# Mutating a nanobody against Cas5

A patch of strands and loops, with charged side chains beside hydrophobic ones, forms the surface this nanobody covers on Cas5, a type I-B CRISPR-associated protein from Clostridia. Every structure and binding outcome here is computed, not measured.

Target sequence: MYNIDRLILFDIKGPMAHFRKYYTNSSSLSYAFPPRTAIMGIIAGMLGYERDSYYDLLSSKNCHIGISIINSIRSIYKTVNYISVISKNDVNGINGHTQIPLEIIVPNDLKINNLCYRIYFWHQNKEVMDDIEKRLAEKDFVYPIYLGLTEFIANVSNYHVFNKGEIREKTSKDYVKISSVCNLDNVEEFGLSFKTENTNLQYVKEIMPLDFTKERESMISAYFLYEKNQGFQNIKLKSPYIELEYKGNIENITFMEA

Starting nanobody: QVQLAETGGGLVQPGGARTLSCAASESVSSLEEMGWYRQAPGKPRELVAEIKRDGDATYGDSLKGRFTISRDNAANTVNLQMNNLAPEDTALYYCNAIHESRGKLTKYWGQGTQVTVSS

Structure prediction before any mutation:
């Protein structure tokens, strides 16, 4: 049971993204959306927290983060040249450029110019909640926001605060339409529905960083389930979900934490 | 656009019973869920009961098993049977529904029907 009396929603938008997959030795592959650890970095940047100072503060122990993929996404691959300096002989200008394909996340719909990731945020410390609300309301962020690489500048929009009367914790034994990315630990075995009339659902399972360890050298990971085409999942849950009333509509979400 | 119409309100003696009905402009079996909320003067709106498309029902914590929600497909209504009514059950009772279209969920409300429990 969540004890949430206030929840913050905001959208981050941009034409392209690259969220480097942590476990690869090259930067060629991208997650489809920012992992929780990247969202922690975005929030820390808004608030002006120093690098390495926020890993515990914004950890799963102290806050909840949810994310929805609002606009359908796809990948493109763009060749990027690297200059490789491996030995002293390489510094003599004999280096070849190393070309690698870089996976770039872009909107799938030709009529839509921007990716749009909707972030839901709650922190147990009310001062953190007050600070981020003020900064979102005034658009007064300490550091710029990026969709992964610093070339991919993001804009923040669509700020909203849900109060206790607009937030309901619900359970269901049946399929629920969920707009957010789900931690797979919260999804029932065999709990995916592919039977939706006139709807093409494309489910993806991905292992992604969730939290940083105390030593800051490694990450705790989890499996996540998302849908990349229609913007919702039709799934059975082991755990409660959050019903939000927003602009006359219902958004059902789960947080990225188990 | 879903239209909802509540009937069945009125004055009831303590210990009495009453059935509220909510007629919908769409088939009640096609809606993601329907439910009943209530609001007493000066108090926040609270959940009374809700029923999902598959018939699974959820009830508000304070009802002590006195209320039953059901769907009547033949009459195209969602009904709230209220038993053993007490003065604290006096409120304006609202029907609501959640309609889904292409993954978008929209909540609709009726105008409400008054239930008053007094000696």
């Amino acid at each position: 049971m969540y004890n949430i009396d206030r929840l913050i929603l905001f959208d981050i938008k941009g034409p392209m993204a690259h969220f480097r997959k942590y476990y690869t030795n090259s930067s060629s592959l991208s997650y489809a959306f920012p992992p929780r650890t990247a969202i922690m970095g975005i929030i820390a940047g808004m608030l002006g927290y120093e690098r390495d100072s926020y890993y515990d503060l914004l950890s799963s122990k102290n806050c909840h983060i949810g994310i929805s993929i609002i606009n359908s996404i796809r990948s493109i691959y763009k060749t990027v040249n690297y200059i490789s300096v491996i030995s002293k002989n390489d510094v003599n200008g004999i280096n070849g450029h190393t070309q690698i394909p870089l996976e770039i996340i872009v909107p799938n719909d030709l009529k839509i110019n921007n990716l749009c990731y909707r972030i839901y945020f709650w922190h147990q410390n009310k001062e953190v909640m007050d600070d981020i609300e003020k900064r979102l309301a005034e658009k007064d962020f300490v550091y710029p926001i990026y969709l992964g690489l610093t070339e991919f500048i993001a804009n923040v929009s669509n700020y909203h605060v849900f109060n206790k009367g607009e937030i309901r914790e619900k359970t269901s034994k049946d399929y629920v339409k969920i707009s957010s990315v789900c931690n797979l630990d919260n999804v029932e075995e065999f709990g995916l529905s592919f039977k939706t009339e006139n709807t093409n659902l494309q489910y993806v399972k991905e292992i992604m960083p969730l939290d940083f360890t105390k030593e800051r050298e490694s990450m705790i990971s989890a499996y996540f389930l998302y849908e990349k085409n229609q913007g919702f999942q039709n799934i059975k849950l082991k755990s409660p979900y959050i019903e939000l009333e927003y602009k006359g509509n219902i958004e059902n979400i789960t947080f990225m934490e188990a | 656009q879903v239209q909802l119409a509540e009937t069945g309100g009125g004055l009831v003696q303590p210990g009495g019973a009453r059935t509220l009905s909510c007629a919908a402009s769409e088939s009640v079996s096609s809606l993601e869920e329907m439910g009943w909320y209530r609001q007493a003067p000066g108090k926040p709106r609270e959940l009374v009961a809700e029923i999902k498309r598959d018939g699974d029902a959820t009830y508000g914590d304070s009802l002590k098993g006195r209320f039953t929600i059901s769907r009547d497909n033949a009459a195209n209504t969602v009904n709230l049977q209220m038993n053993n009514l007490a003065p604290e059950d006096t409120a304006l009772y609202y029907c609501n529904a959640i309609h889904e279209s292409r993954g978008k969920l929209t909540k609709y409300w009726g105008q409400g029907t008054q239930v008053t429990v007094s000696s």

Numbering is sequential along each chain rather than following an antibody scheme, and every residue numbered above 119 belongs to the target. Each mutant is built on and compared with the parent sequence, the best design so far.

## Mutant 1

Q: Does K52R/E100F raise, lower or preserve predicted binding?

A: It lowers it sharply. In the parent, K52 in CDR2 grazes target T171, S172 and Y241, while E100 in CDR3 rests against K177. The mutant has no reliable pose, so its contacts cannot explain the loss.

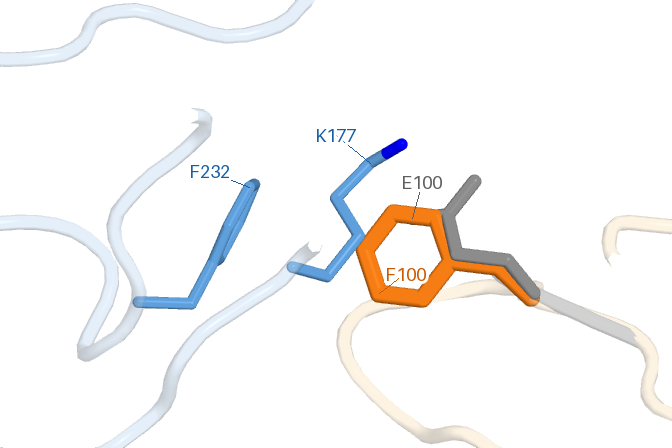
E100F is overlaid on the parent's pose near K177 and F232, with the old side chain gray, the new one orange and target residues blue. Here and below, any dashes link polar atoms that lie close in one sampled model; some don't hold up in repeat predictions, and the text doesn't count them.

## Mutant 2

Q: If we introduce E32L/T106N, should we expect improvement?

A: No, expect no meaningful change, so the parent stays. Leucine at CDR1 position 32 gives up a salt bridge to target K177, and asparagine at CDR3 position 106 trades a hydrogen bond to N249 for glancing contact. Neither original interaction seems essential.

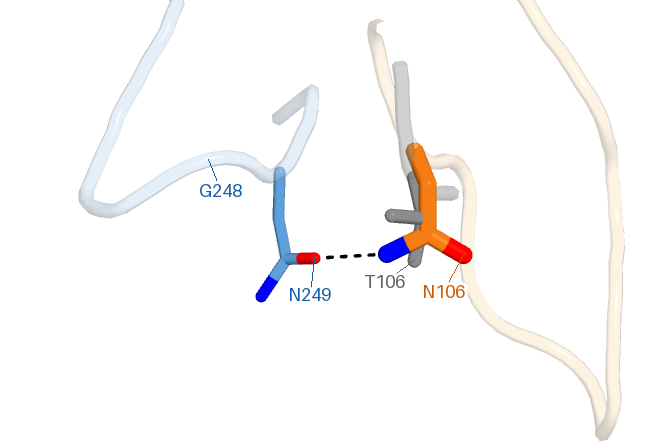
T106N is shown with target G248 and N249.

## Mutant 3

Q: Is my colleague right to expect weaker binding from R53F/E100D?

A: Yes, the prediction agrees. The mutations remove CDR2's R53 from beside the similarly charged target K177 and shorten the acid lying against that lysine. Any relief of repulsion apparently falls short, though the pose is too uncertain to say why.

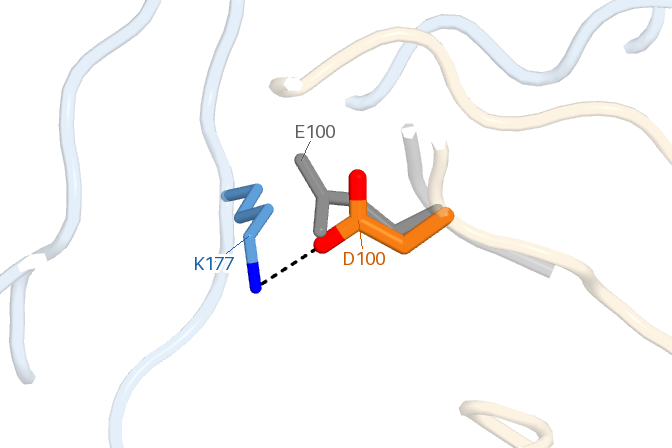
E100D is shown with target K177.

## Mutant 4

Q: Will D56Y/G103L strengthen, weaken or preserve modelled binding?

A: It weakens it. D56 in CDR2 has no steady partner, and G103 in CDR3 only brushes target F232. Added bulk or lost glycine flexibility might disturb these loops, but no dependable pose emerges.

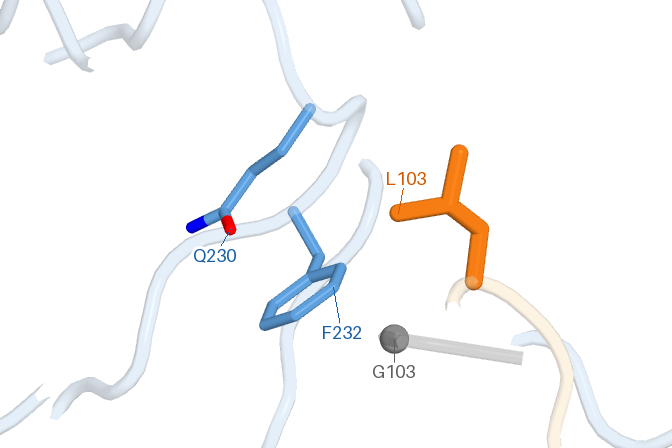
G103L is shown with target Q230 and F232.

## Mutant 5

Q: Should we expect G103S/L105R to improve the binder?

A: No, expect a steep decline. The parent's L105, in CDR3, packs against target K177 and I250, and its backbone hydrogen-bonds to that of I250. Arginine may suit these neighbors poorly, but the pose is unresolved and G103 also changes.

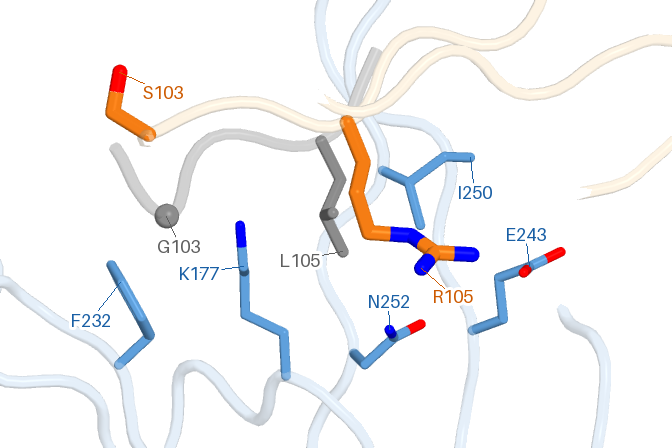
L105R and G103S are shown with target K177, F232, E243, I250 and N252.

## Mutant 6

Q: My colleague expects E100S/L105F to bind more poorly. Do you agree?

A: Yes, predicted binding is far poorer, with no settled pose. Both original side chains lie against target K177. Serine offers less packing surface, and a rigid ring may fit beside I250 less well than leucine.

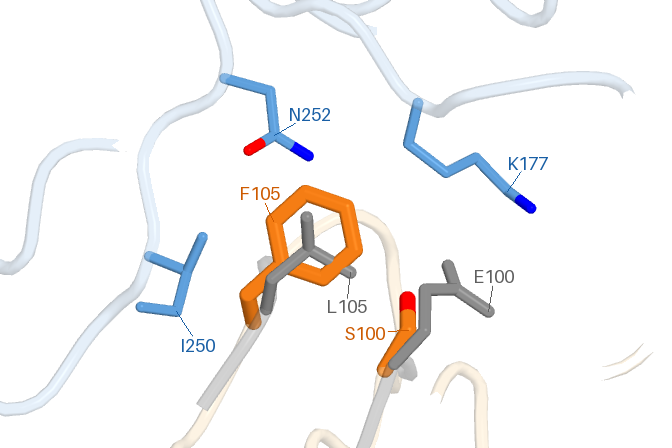
L105F and E100S are overlaid on the parent's pose near target K177, I250 and N252.

## Mutant 7

Q: Does R53K/L105G raise, lower or preserve predicted binding?

A: It lowers it greatly, leaving the pose uncertain. Lysine keeps the positive charge near target K177, while glycine removes the side chain covering I250 and may loosen the backbone pairing there.

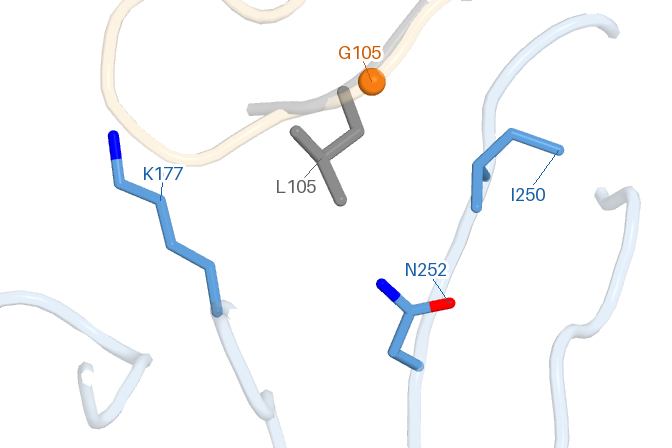
L105G is shown with target K177, I250 and N252.

## Mutant 8

Q: If we introduce K52E/D54S, should we expect improvement?

A: Yes, improvement is expected, and this becomes the parent sequence. In CDR2, D54 presses against target D174, acid against acid, whereas S54 hydrogen-bonds to it. E52 turns glancing contact into a hydrogen bond with S172, although its own charge sits near D174. The new bonds plausibly outweigh that cost.

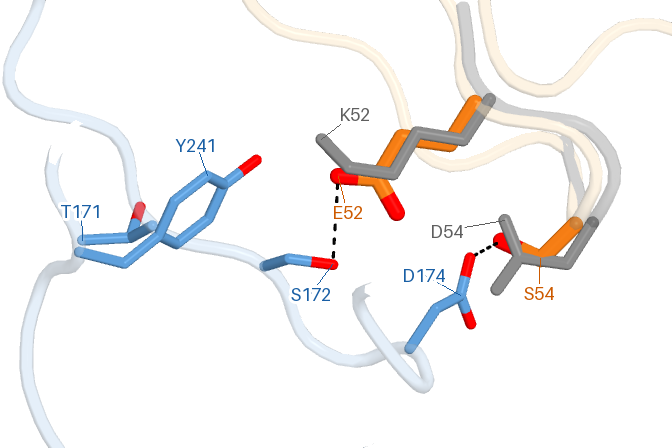
K52E and D54S are shown with target T171, S172, D174 and Y241.

## Mutant 9

Q: Is my colleague right to expect weaker binding from I98K/K107R?

A: No, it is predicted to bind more strongly and becomes the parent. In CDR3, I98 only skims target E243 and I250, while K98 forms a salt bridge with the first and packs against the second. R107 keeps K107's contacts with both but loses the E245 bridge and a backbone bond to G248. Long basic side chains may suit this spot by offering both charge and a hydrocarbon stem, despite target K170 nearby.

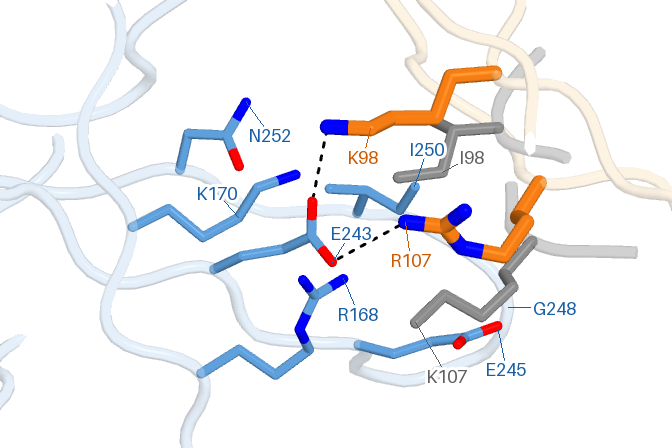
K107R and I98K are shown with target R168, K170, E243, E245, G248 and I250.

## Mutant 10

Q: Will S54K/G103M strengthen, weaken or preserve modelled binding?

A: It weakens it severely, and no convincing pose remains. Lysine might seem a natural partner for target D174, but it replaces a serine already bonded there. Methionine adds bulk near Q230 and F232. Either could be responsible.

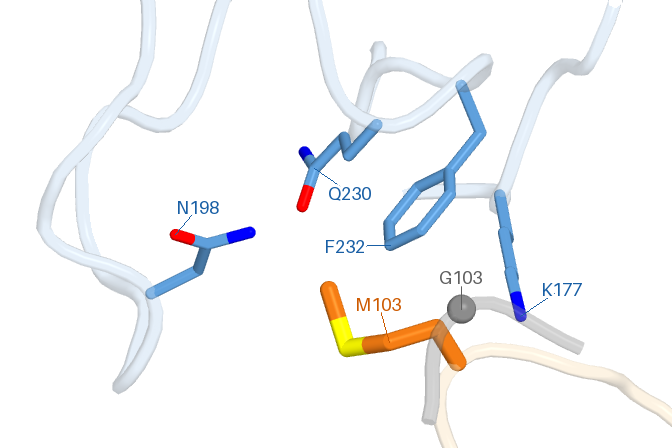
G103M is shown with target K177, N198, Q230 and F232.

## Mutant 11

Q: Should we expect E50G/L105R to improve the binder?

A: No, expect a large decline. Glycine removes CDR2's salt bridges from E50 to target R168 and K170, and arginine puts charge where leucine meets F232 and I250. Without a trustworthy pose, the effects cannot be separated.

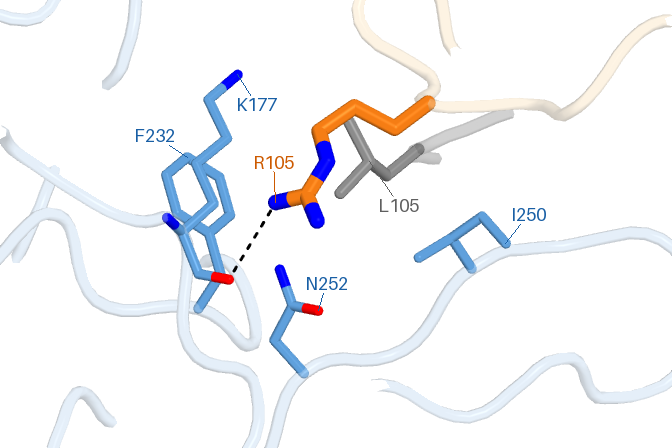
L105R is shown with target K177, F232, I250 and N252.

## Mutant 12

Q: My colleague expects E50A/K98N to bind more poorly. Do you agree?

A: No, predicted binding is comparable, and the parent stays. A50 loses the bridges to target R168 and K170, while N98 loses the E243 bridge but still packs against I250. The pose shifts, pairing binder E33 with R168 and E52 with K170, which may compensate.

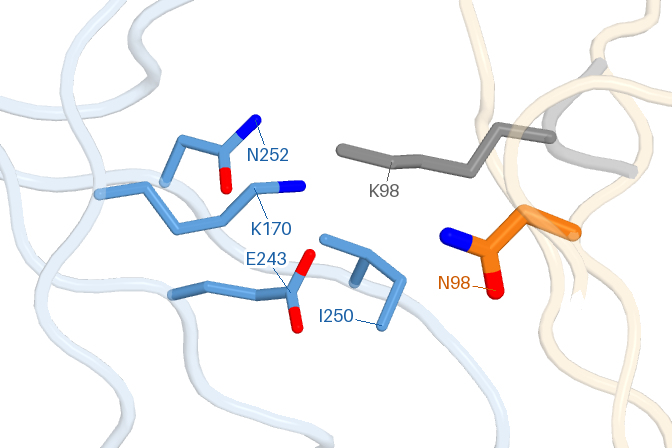
K98N is shown with target K170, E243, I250 and N252.

## Mutant 13

Q: Does E100I/L105F raise, lower or preserve predicted binding?

A: It lowers it sharply, with no clear pose. Isoleucine removes an acid near target E197, which looks helpful, but phenylalanine replaces the leucine against F232 and I250. That mutation is shared with mutant 6, making it the likelier cause.

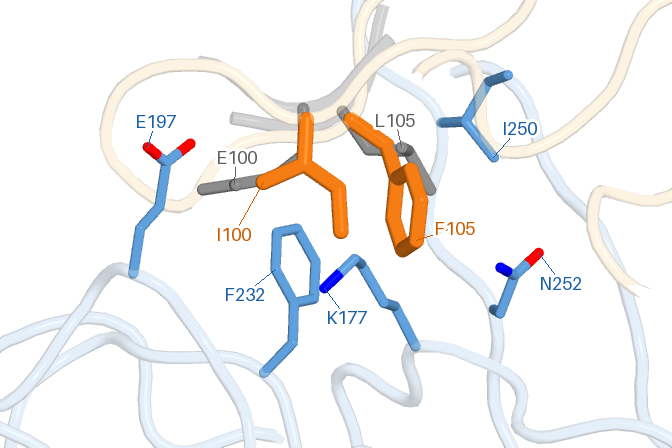
L105F and E100I are overlaid on the parent's pose near target K177, E197, F232 and I250.

## Mutant 14

Q: If we introduce D56Q/E100F, should we expect improvement?

A: Yes, improvement is expected, and the parent takes both mutations. F100 keeps the packing against target K177 and F232 and replaces repulsion from E197 with packing, while Q56 merely brushes T171, S172 and K173. The ring plausibly helps, although its appearance in mutant 1 suggests that context matters.

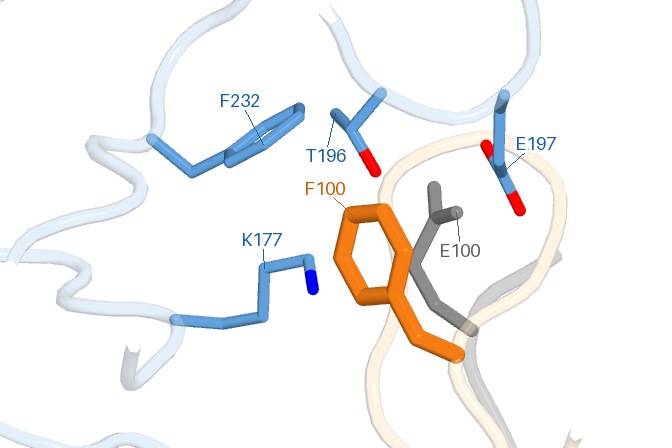
E100F is shown with target K177, T196, E197 and F232.

## Mutant 15

Q: Is my colleague right to expect weaker binding from E52R/R53Y/Q56E?

A: No, stronger binding is predicted, and this becomes the parent. R52 keeps the hydrogen bond to target S172 and turns repulsion from D174 into a salt bridge. Y53 removes a positive charge near K177 and packs against D174, and both residues hydrogen-bond to Y175's backbone. E56, despite lying near D174, now bonds to S172 and K173's backbone.

The gain probably reflects this joint network. R52 and F100, the pair from mutant 1, now sit together among different neighbors.

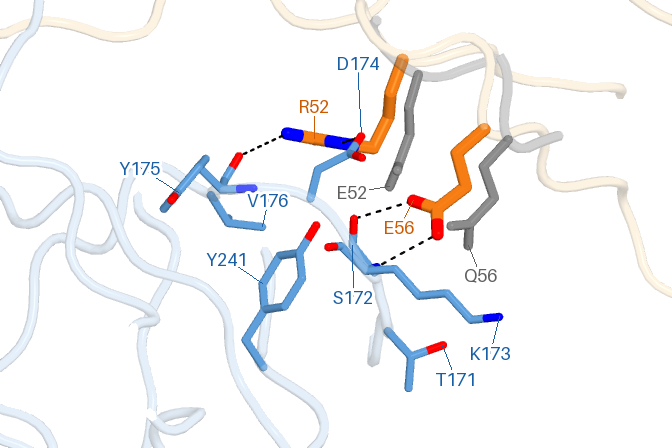
E52R and Q56E are shown with target S172, K173, D174 and Y175.

## Mutant 16

Q: Will S54N/L105W strengthen, weaken or preserve modelled binding?

A: It weakens it greatly. N54 loses serine's hydrogen bond to target D174, and R52's salt bridge there disappears too. W105 packs against K177 and I250 but lacks leucine's backbone bond. Larger side chains seem to unsettle both sites.

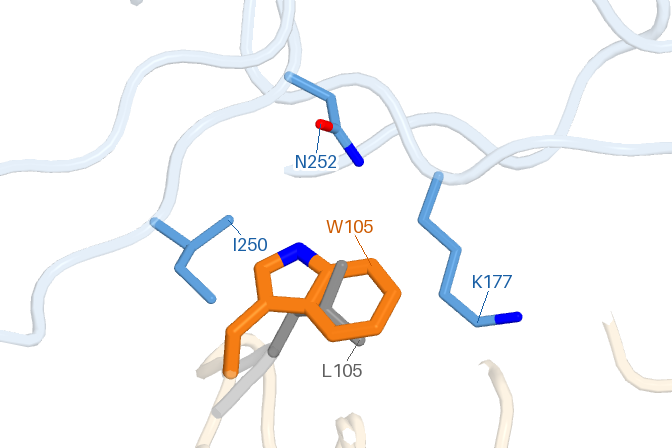
L105W is shown with target K177, I250 and N252.

## Mutant 17

Q: Should we expect E32R/E33D/L105M to improve the binder?

A: No, expect a steep decline. In CDR1, R32 reverses the charge facing target K177, and D33 shortens the acid that reaches K170. M105 replaces the leucine against I250. The pose is too uncertain to single out a cause.

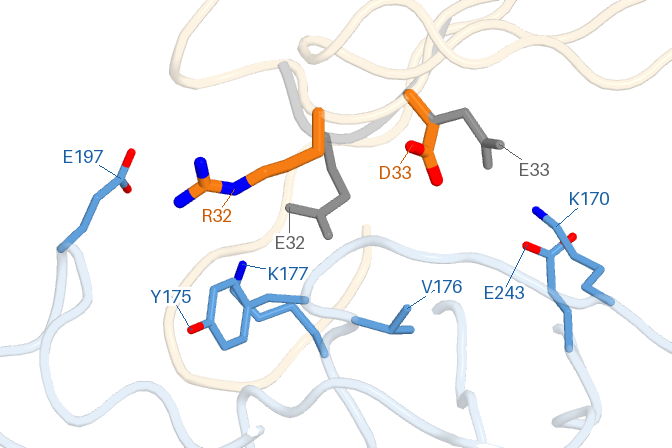
E32R and E33D are overlaid on the parent's pose near target K170, K177, E197 and E243.

## What this target wants

The best design is mutant 15, which also carries mutations from mutants 8, 9 and 14. It is predicted to bind far better than the start, with a confidently modelled interface.

Final nanobody: QVQLAETGGGLVQPGGARTLSCAASESVSSLEEMGWYRQAPGKPRELVAEIRYSGEATYGDSLKGRFTISRDNAANTVNLQMNNLAPEDTALYYCNAKHFSRGKLTRYWGQGTQVTVSS

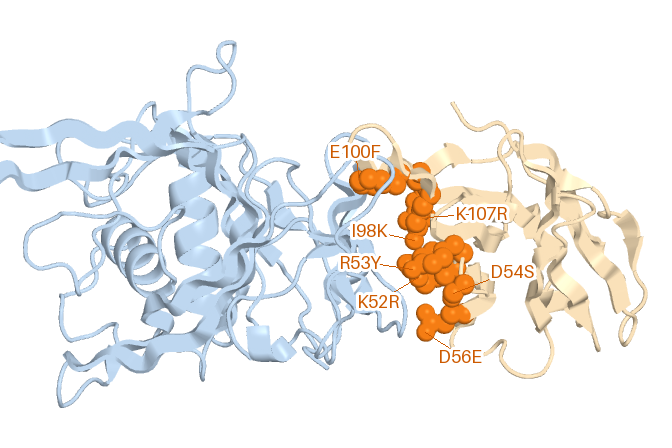
The final complex shows the target in pale blue, the binder in pale orange and side chains that differ from the start as orange spheres.

Along the target loop from S172 to Y175, the predictions favor a hydrogen-bonding CDR2: basic R52, aromatic Y53, small polar S54 and acidic E56. In CDR3, they favor F100 against target K177 and F232, leucine at 105 against I250, and long basic side chains at 98 and 107 facing E243, with R107 also reaching E245. Binder acids E32, E33 and E50 complement target K177, K170 and R168, though E32 and E50 can each be lost in some combinations at little predicted cost.

The predictions argue against replacing L105 or G103, or enlarging S54, since every such mutant fares worse. No mutation is tested alone, so these preferences are inferences that may depend on the surrounding sequence.